The target is a PDZ domain-containing protein from Lophotrochozoa.

Target sequence: MLKPAKQPPKSPSPTKNKREPRHWNERVHECILSAGPEGLFPMVIKGGAENGQFCYIGEIKQDQMNYHSGKLHHDEILLEIQGQKVSGFTLRDLLEWLKHVSKNSAPVMFKTIKAGE

Starting antibody Fv, with VH and VL each numbered sequentially: VH: DVQLQESGPSLVKPSQTLSLTCSVTGDSITGEVWSWIRKFPGNRLEYMGYVLSESVTFYNPSLKSRISITRDTSKNQYYLDLNSVTTEDTATYYCANLEDAYWGQGTLVTVSA VL: DIVLTQSPATLSVTPGNSVSLSCRASQSVYKNLHWYQQKSHESPRLLIKYATQLESGIPSRFSGSGSGTDFTLSINSVETEDFGMYFCQQSFTTLQTFGGGTKLEIK

Here is the predicted structure of the unmutated complex.
Amino acid sequence: MLKPAKQPPKSPSPTKNKREPRHWNERVHECILSAGPEGLFPMVIKGGAENGQFCYIGEIKQDQMNYHSGKLHHDEILLEIQGQKVSGFTLRDLLEWLKHVSKNSAPVMFKTIKAGE
Amino acid sequence: DVQLQESGPSLVKPSQTLSLTCSVTGDSITGEVWSWIRKFPGNRLEYMGYVLSESVTFYNPSLKSRISITRDTSKNQYYLDLNSVTTEDTATYYCANLEDAYWGQGTLVTVSA
Amino acid sequence: DIVLTQSPATLSVTPGNSVSLSCRASQSVYKNLHWYQQKSHESPRLLIKYATQLESGIPSRFSGSGSGTDFTLSINSVETEDFGMYFCQQSFTTLQTFGGGTKLEIK
């Protein structure tokens, strides 16, 4: 019930027409991390298709993250989690998918993109 | 106490749609990923896809234009539909929850003229 | 697609001896590699999950090791009920894949 600290990031709008931007693909970041022992990632996910937004990362407790490679940052837009494309997900579906992939604290691959163009 | 059981035809003619049901007892299917896997003659296993919800599914790209996996939470069942089958679709079909290691007993489906 | 290559294809062993089965992934799957046993006319039975974790109810003579691309299932002192097919399976990608199997048979 607190005010949001920041407007959610807007989705990029790639065009497939005359130019497919290589820069778009070069801005995609990969991160591999495991959930904690309780099966949770210590970060907040915001947005979701029910709000007309991509799912994006809010607050992160960086000192509690179990990274294997890469790093996640506040305001990054979630594109793909464990091979599943998530950019059109509702927040509810995203959280259910995260619950599924977090089992056994197995390493999970995230693909994200920084907010902004 | 969770049990999965496949049901459906054992013989399907080429060009028809193979339709199978997985009945799940002992737990609700909501909130979990439910898969179909098949084993061909010669013991090759192929992951076919999954359903998590009405809007979250995955299909093996080799099957993408032919496969649909759906669920009915009121019946606690999920389904495989594979259209335009050929004799190469002859296999034993399993329903499974791979994360919790629950498998059905498997059902042999033969595609034959 | 991540290809899992199992070797050997067939392994003949006298009961009481120990064996190791290999699974090699075409790219890293980290620890998301699982081992199954399948006997004739039965469903696959999970033995080892996440490379090294023994599934509940599986005898302690089974163990798994490895990570990344190279994985091993070990059976210490093979018993007669252990004969059958063994498959590895990776779950690191949405398109999950299985190895071609190793047949464990009596020598």

All structures and binding outcomes described here are computed predictions, and none has been measured.

Round 1 makes the swap VH E99Q, and the design ranks higher than the start. In CDR-H3, the glutamate rests against target H100 and K103, while the glutamine keeps only the K103 contact. The two side chains are nearly the same size, so the main change is the loss of a negative charge. VH E32 and D100 already form salt bridges with target K103, and another acid nearby may be unwelcome, though the contacts alone do not explain the gain. This design becomes the baseline.

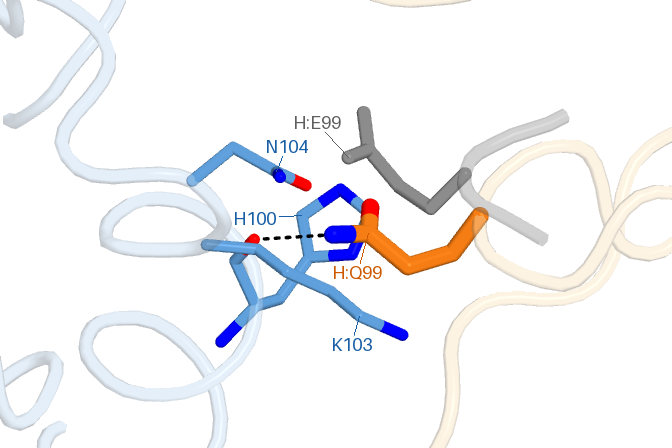
VH E99Q beside target H100, K103 and N104, with the old side chain in gray, the new one in orange and target residues in blue. Here and below, any dashes link polar atoms that lie close in one sampled model; the text counts only contacts that most of the models share.

Round 2 tries VL F92L/Q96R, which ranks far lower than the baseline. Both positions lie in CDR-L3, where F92 only grazes target I32, Q82 and P107, and Q96 has no stable contact with the target. The variant cannot be placed reliably, leaving no new contacts to inspect. This round alone cannot separate the effect of losing a ring from that of adding a positive charge, and both swaps are dropped.

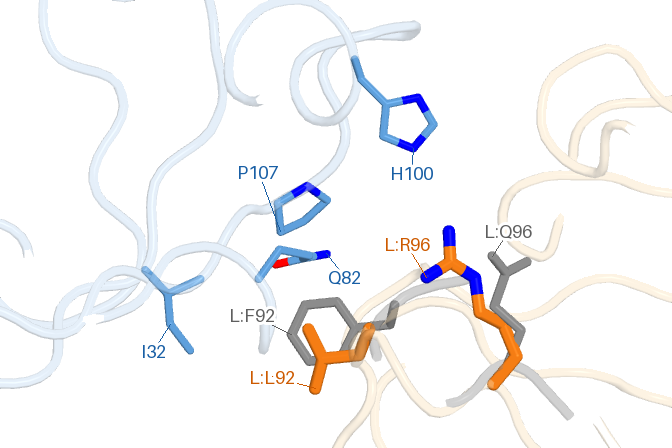
VL F92L/Q96R with target I32, Q82, H100 and P107.

With VH V33A in round 3, the design ranks lower. The CDR-H1 valine lies against target W97 and H100. Alanine still touches H100 and hydrogen-bonds to it through its own backbone, but no longer reaches W97. Elsewhere, VH L52 loses target E96, and VL Y30 and K31 lose target P107. Trimming the side chain seems to loosen packing in both chains, so valine stays.

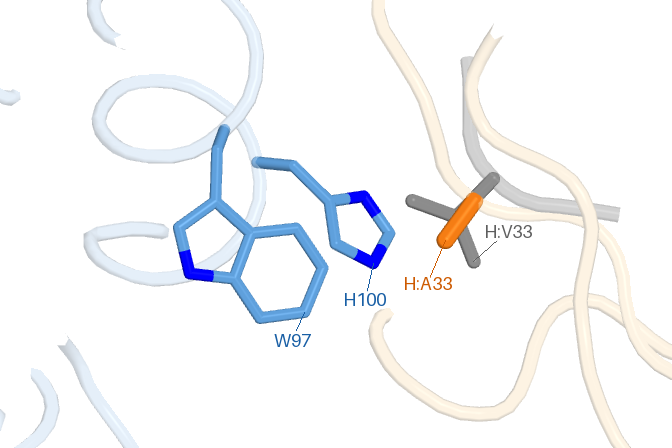
VH V33A next to target W97 and H100.

Round 4 tests VL F92L by itself, and it ranks far lower. Once again, the phenylalanine's light contacts give way to a complex with no dependable arrangement. The leucine is therefore enough to cause a fall like that of round 2, while the effect of VL Q96R remains unknown. Such sparse contacts do not explain why the ring matters so much in this baseline, which is left unchanged.

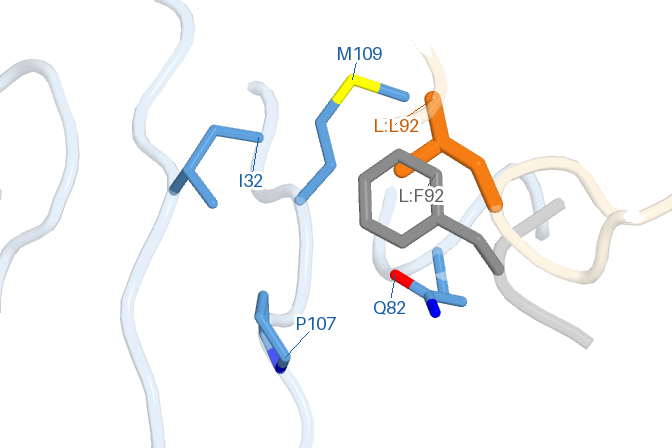
VL F92L among target I32, Q82, P107 and M109.

In round 5, VH V33S ranks far lower and is discarded. Where valine covered target W97 and H100, the serine variant has no trustworthy placement. Serine is small like alanine, but it also brings a hydroxyl that needs a hydrogen-bond partner. A plausible reading is that losing nonpolar bulk beside these rings is costly here, and adding polarity costs more.

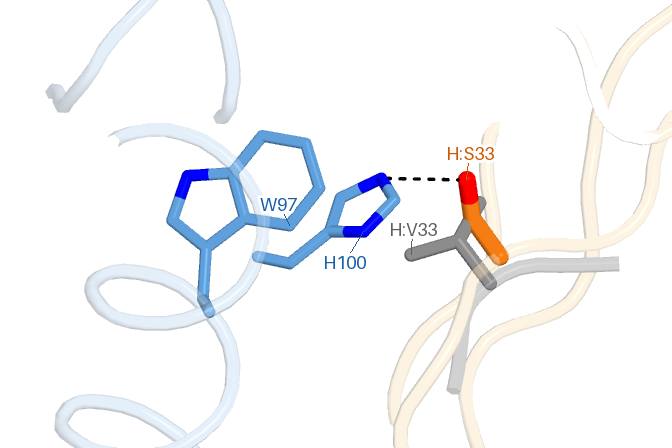
VH V33S alongside target W97 and H100.

Round 6 introduces VH L52H, and the result ranks lower. At this CDR-H2 position, histidine lies against the same target residues as leucine, E96 and W97. The differences are elsewhere: VH V56 trades target D93 for Q84 and W97, and a backbone hydrogen bond to target Q82 passes from VL S91 to VL F92. A flat, polar ring may suit this patch of helix less well than a branched hydrocarbon does. Leucine is retained.

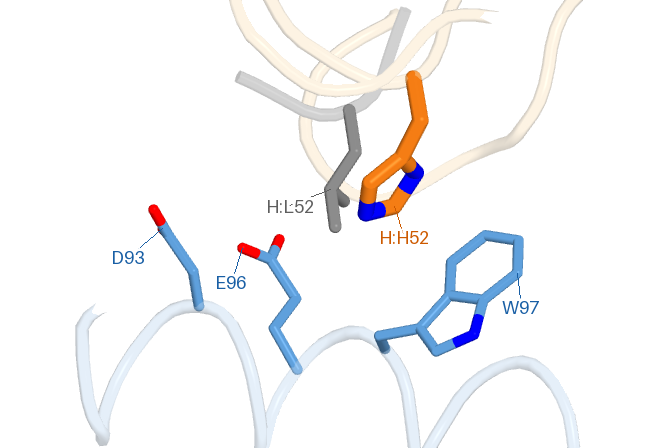
VH L52H with target D93, E96 and W97.

The pair VH Y50E/V56F ranks far lower in round 7. In the baseline's CDR-H2, Y50 hydrogen-bonds to target Q84 and leans on target W97, while V56 meets target F89 and D93. The variant yields no credible pose. Glutamate puts a charge where a ring met tryptophan, and phenylalanine may crowd the space that valine filled. Either could be responsible, and neither is kept.

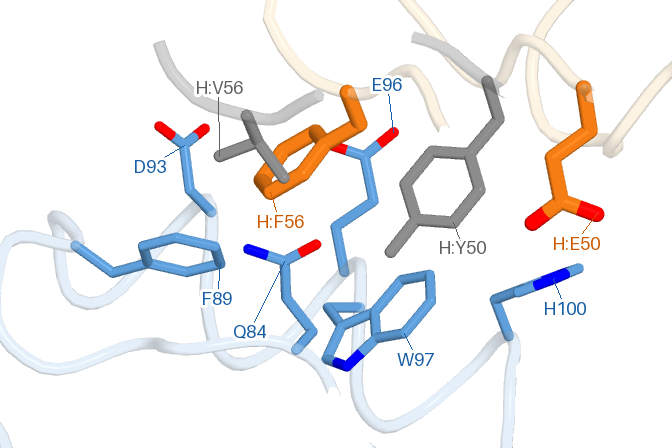
VH Y50E/V56F with target Q84, F89, D93, E96, W97 and H100.

Round 8 combines VL N32F/Y50E and ranks far lower. In CDR-L1, the asparagine's hydrogen bond to the backbone of target P107 is replaced by phenylalanine packing against target I32, Q82, P107 and M109. In CDR-L2, the tyrosine touched target N104 and A106, whereas the glutamate touches A106 and P107. The binder shifts, with VH V33 gaining a backbone hydrogen bond to target H100 and VH Q99 reaching target V101. Meanwhile, VL Y30 loses target P107, and VL T94 loses target G83.

New contacts evidently do not guarantee a better design. A carboxylate against alanine and proline may lose water without gaining a partner, but the two swaps are not separated here. The baseline stands.

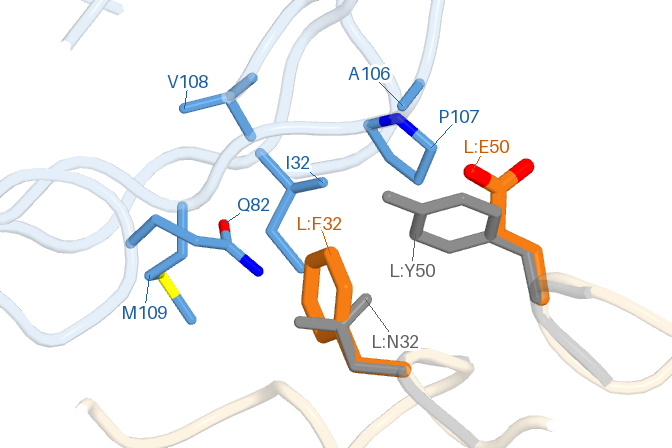
VL N32F/Y50E near target I32, Q82, A106, P107 and M109, with the old binder laid onto the new pose.

Round 9 brings VH L52N/S53L, which ranks far lower and is set aside. Before these CDR-H2 swaps, L52 sits against target E96 and W97, and S53 hydrogen-bonds to target D93. Afterward, the binder's position is too uncertain to read. A nonpolar packing residue has become polar and its neighbor has lost its hydroxyl, so either change, or both, could spoil the match to the helix.

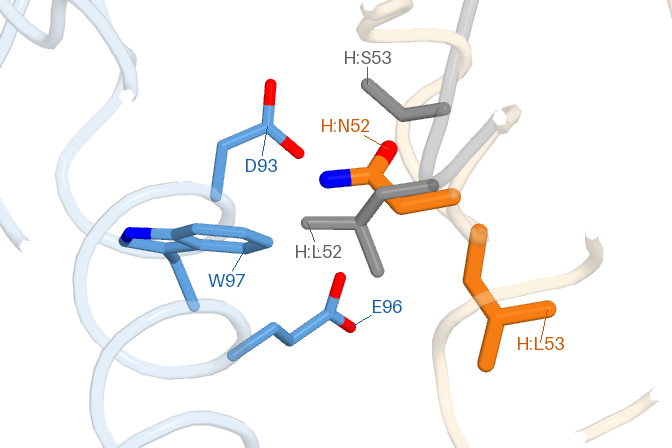
VH L52N/S53L by target D93, E96 and W97, with the variant laid onto the earlier design's pose.

Round 10 joins VH V33A with VL N32F, and the design ranks higher. As before, VH A33 gives up target W97 while touching H100 and making a backbone hydrogen bond to it. VL F32 exchanges the asparagine's hydrogen bond for packing across target I32, Q82, P107 and M109, a largely nonpolar surface suited to an aromatic ring. The pose moves: VH Q99 now contacts target V101 and hydrogen-bonds to its backbone, and VL Y30 hydrogen-bonds to target E30. VL Y30 and K31 leave target P107, and VL Y50 leaves target N104.

The alanine alone ranked lower on this same baseline, so adding the phenylalanine turns a loss into a gain. Whether the phenylalanine needs the alanine is untested. Both swaps enter the baseline.

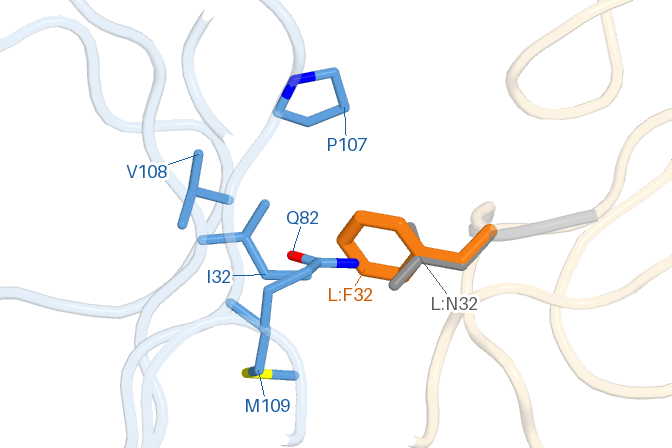
VL N32F with target I32, Q82, P107, V108 and M109, the old binder overlaid on the new pose.

In round 11, VH L52T ranks far lower than the new baseline. Leucine here rests on target W97, and the threonine variant has no convincing fit. Threonine is shorter and more polar, and it branches closer to the backbone. Together with the histidine and asparagine variants, this suggests that the tryptophan favors leucine's reach and nonpolar surface. Leucine stays.

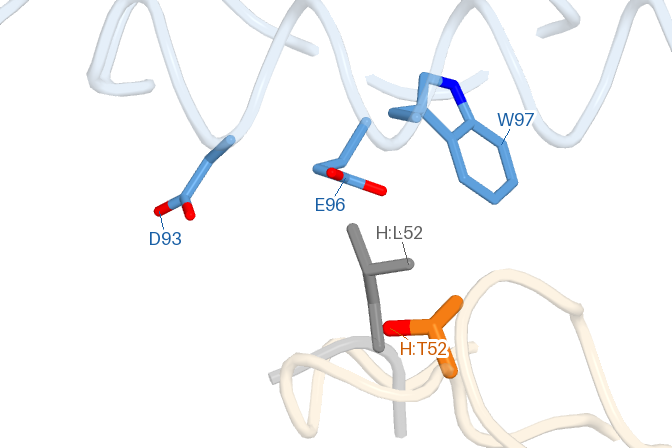
VH L52T beside target D93, E96 and W97.

VH Q99M, in round 12, ranks about level with the baseline. Methionine preserves the glutamine's packing against target H100 and V101 but lacks its hydrogen bond to the V101 backbone. That bond may contribute little, or better nonpolar contact may offset its loss. With no clear gain, glutamine is carried forward.

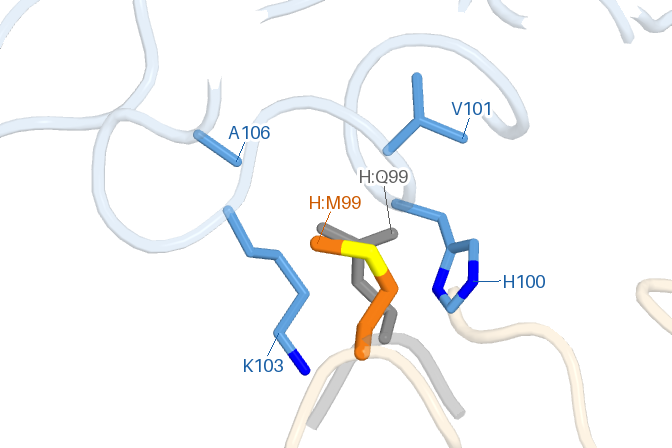
VH Q99M with target H100, V101, K103 and A106.

Round 13 makes the swap VL Y30I, and the design ranks lower. The CDR-L1 tyrosine hydrogen-bonds to target E30 and lies over target I32 and M109, whereas isoleucine reaches only I32. The site appears to reward a long aromatic side chain with a polar tip, which can serve both the nonpolar patch and the acid beside it. Tyrosine remains.

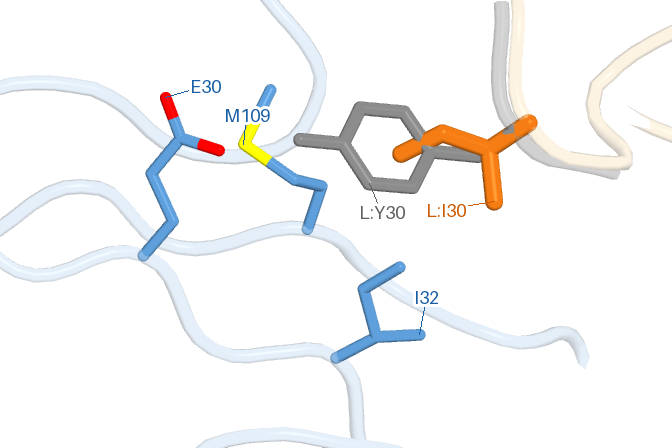
VL Y30I next to target E30, I32 and M109.

Round 14 returns to VL F92L, which ranks higher and joins the baseline. Phenylalanine and leucine both touch target M109. Nearby, VL T94 exchanges its hydrogen bonds to the backbone of target G83 and Q84 for packing against those residues.

The same swap ranked far lower in round 4, before VH A33 and VL F32 arrived and the pose moved. Perhaps VL F32 now supplies the aromatic bulk near target I32, Q82 and P107, letting a smaller neighbor fit better. Whatever the cause, a swap's outcome depends on the design in which it is made.

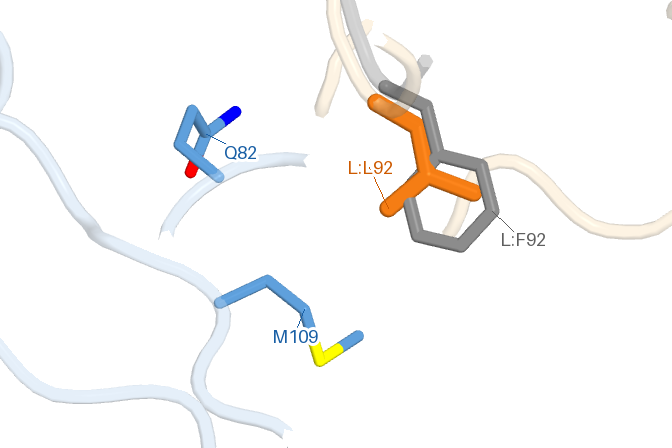
VL F92L with target Q82 and M109.

In round 15, VH S55N leaves the ranking essentially unchanged. The CDR-H2 serine hydrogen-bonds to target D93, which asparagine only brushes, while VH G31 gains a backbone hydrogen bond to target E96. The loss and gain may roughly cancel, and serine is kept.

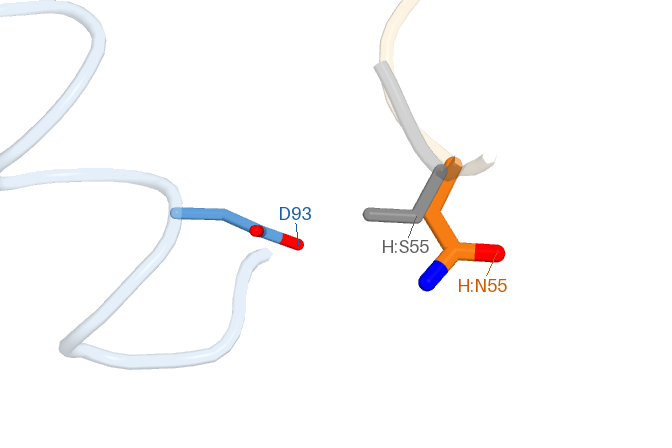
VH S55N beside target D93.

The best design overall is the one from round 14, carrying VH V33A/E99Q and VL N32F/F92L. It ranks far higher than the start, and its interface is predicted with confidence.

Final sequence: VH: DVQLQESGPSLVKPSQTLSLTCSVTGDSITGEAWSWIRKFPGNRLEYMGYVLSESVTFYNPSLKSRISITRDTSKNQYYLDLNSVTTEDTATYYCANLQDAYWGQGTLVTVSA VL: DIVLTQSPATLSVTPGNSVSLSCRASQSVYKFLHWYQQKSHESPRLLIKYATQLESGIPSRFSGSGSGTDFTLSINSVETEDFGMYFCQQSLTTLQTFGGGTKLEIK

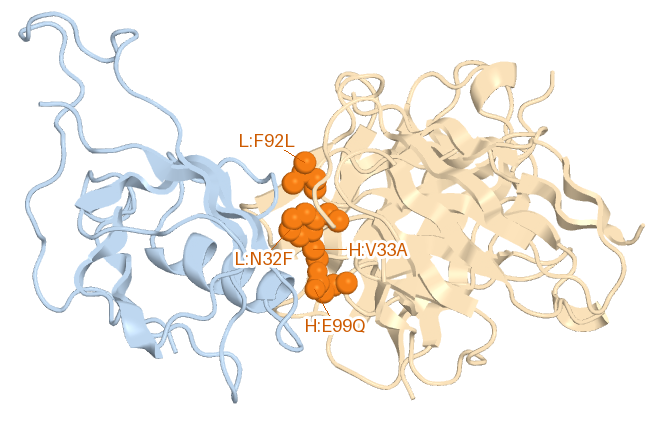
The whole final complex, with the target in pale blue, the binder in pale orange and the side chains that differ from the start as orange spheres.

The predictions favor a binder that covers two neighboring surfaces of this target. Along the helix, they favor aromatic VH Y50 and nonpolar VH L52 against target W97, with the tyrosine also bonding to target Q84. VH V56 covers target F89, and VH E32 and D100 pair with target K103, although none of these is varied alone. VH 99 does well with an uncharged side chain, glutamine or methionine, against target H100 and V101. Alanine at VH 33 is favored only in company with VL F32, and VH 55 accepts serine or asparagine.

On the patch formed by target I32, P107 and M109, the predictions favor phenylalanine at VL 32, tyrosine at VL 30 reaching to target E30, and leucine at VL 92 once VH A33 and VL F32 are present. They disfavor polar replacements at VH 33 or VH 52, isoleucine at VL 30, and leucine at VL 92 in the original pose. Glutamate in place of VH Y50 or VL Y50 also looks best avoided, though that evidence comes only from paired swaps.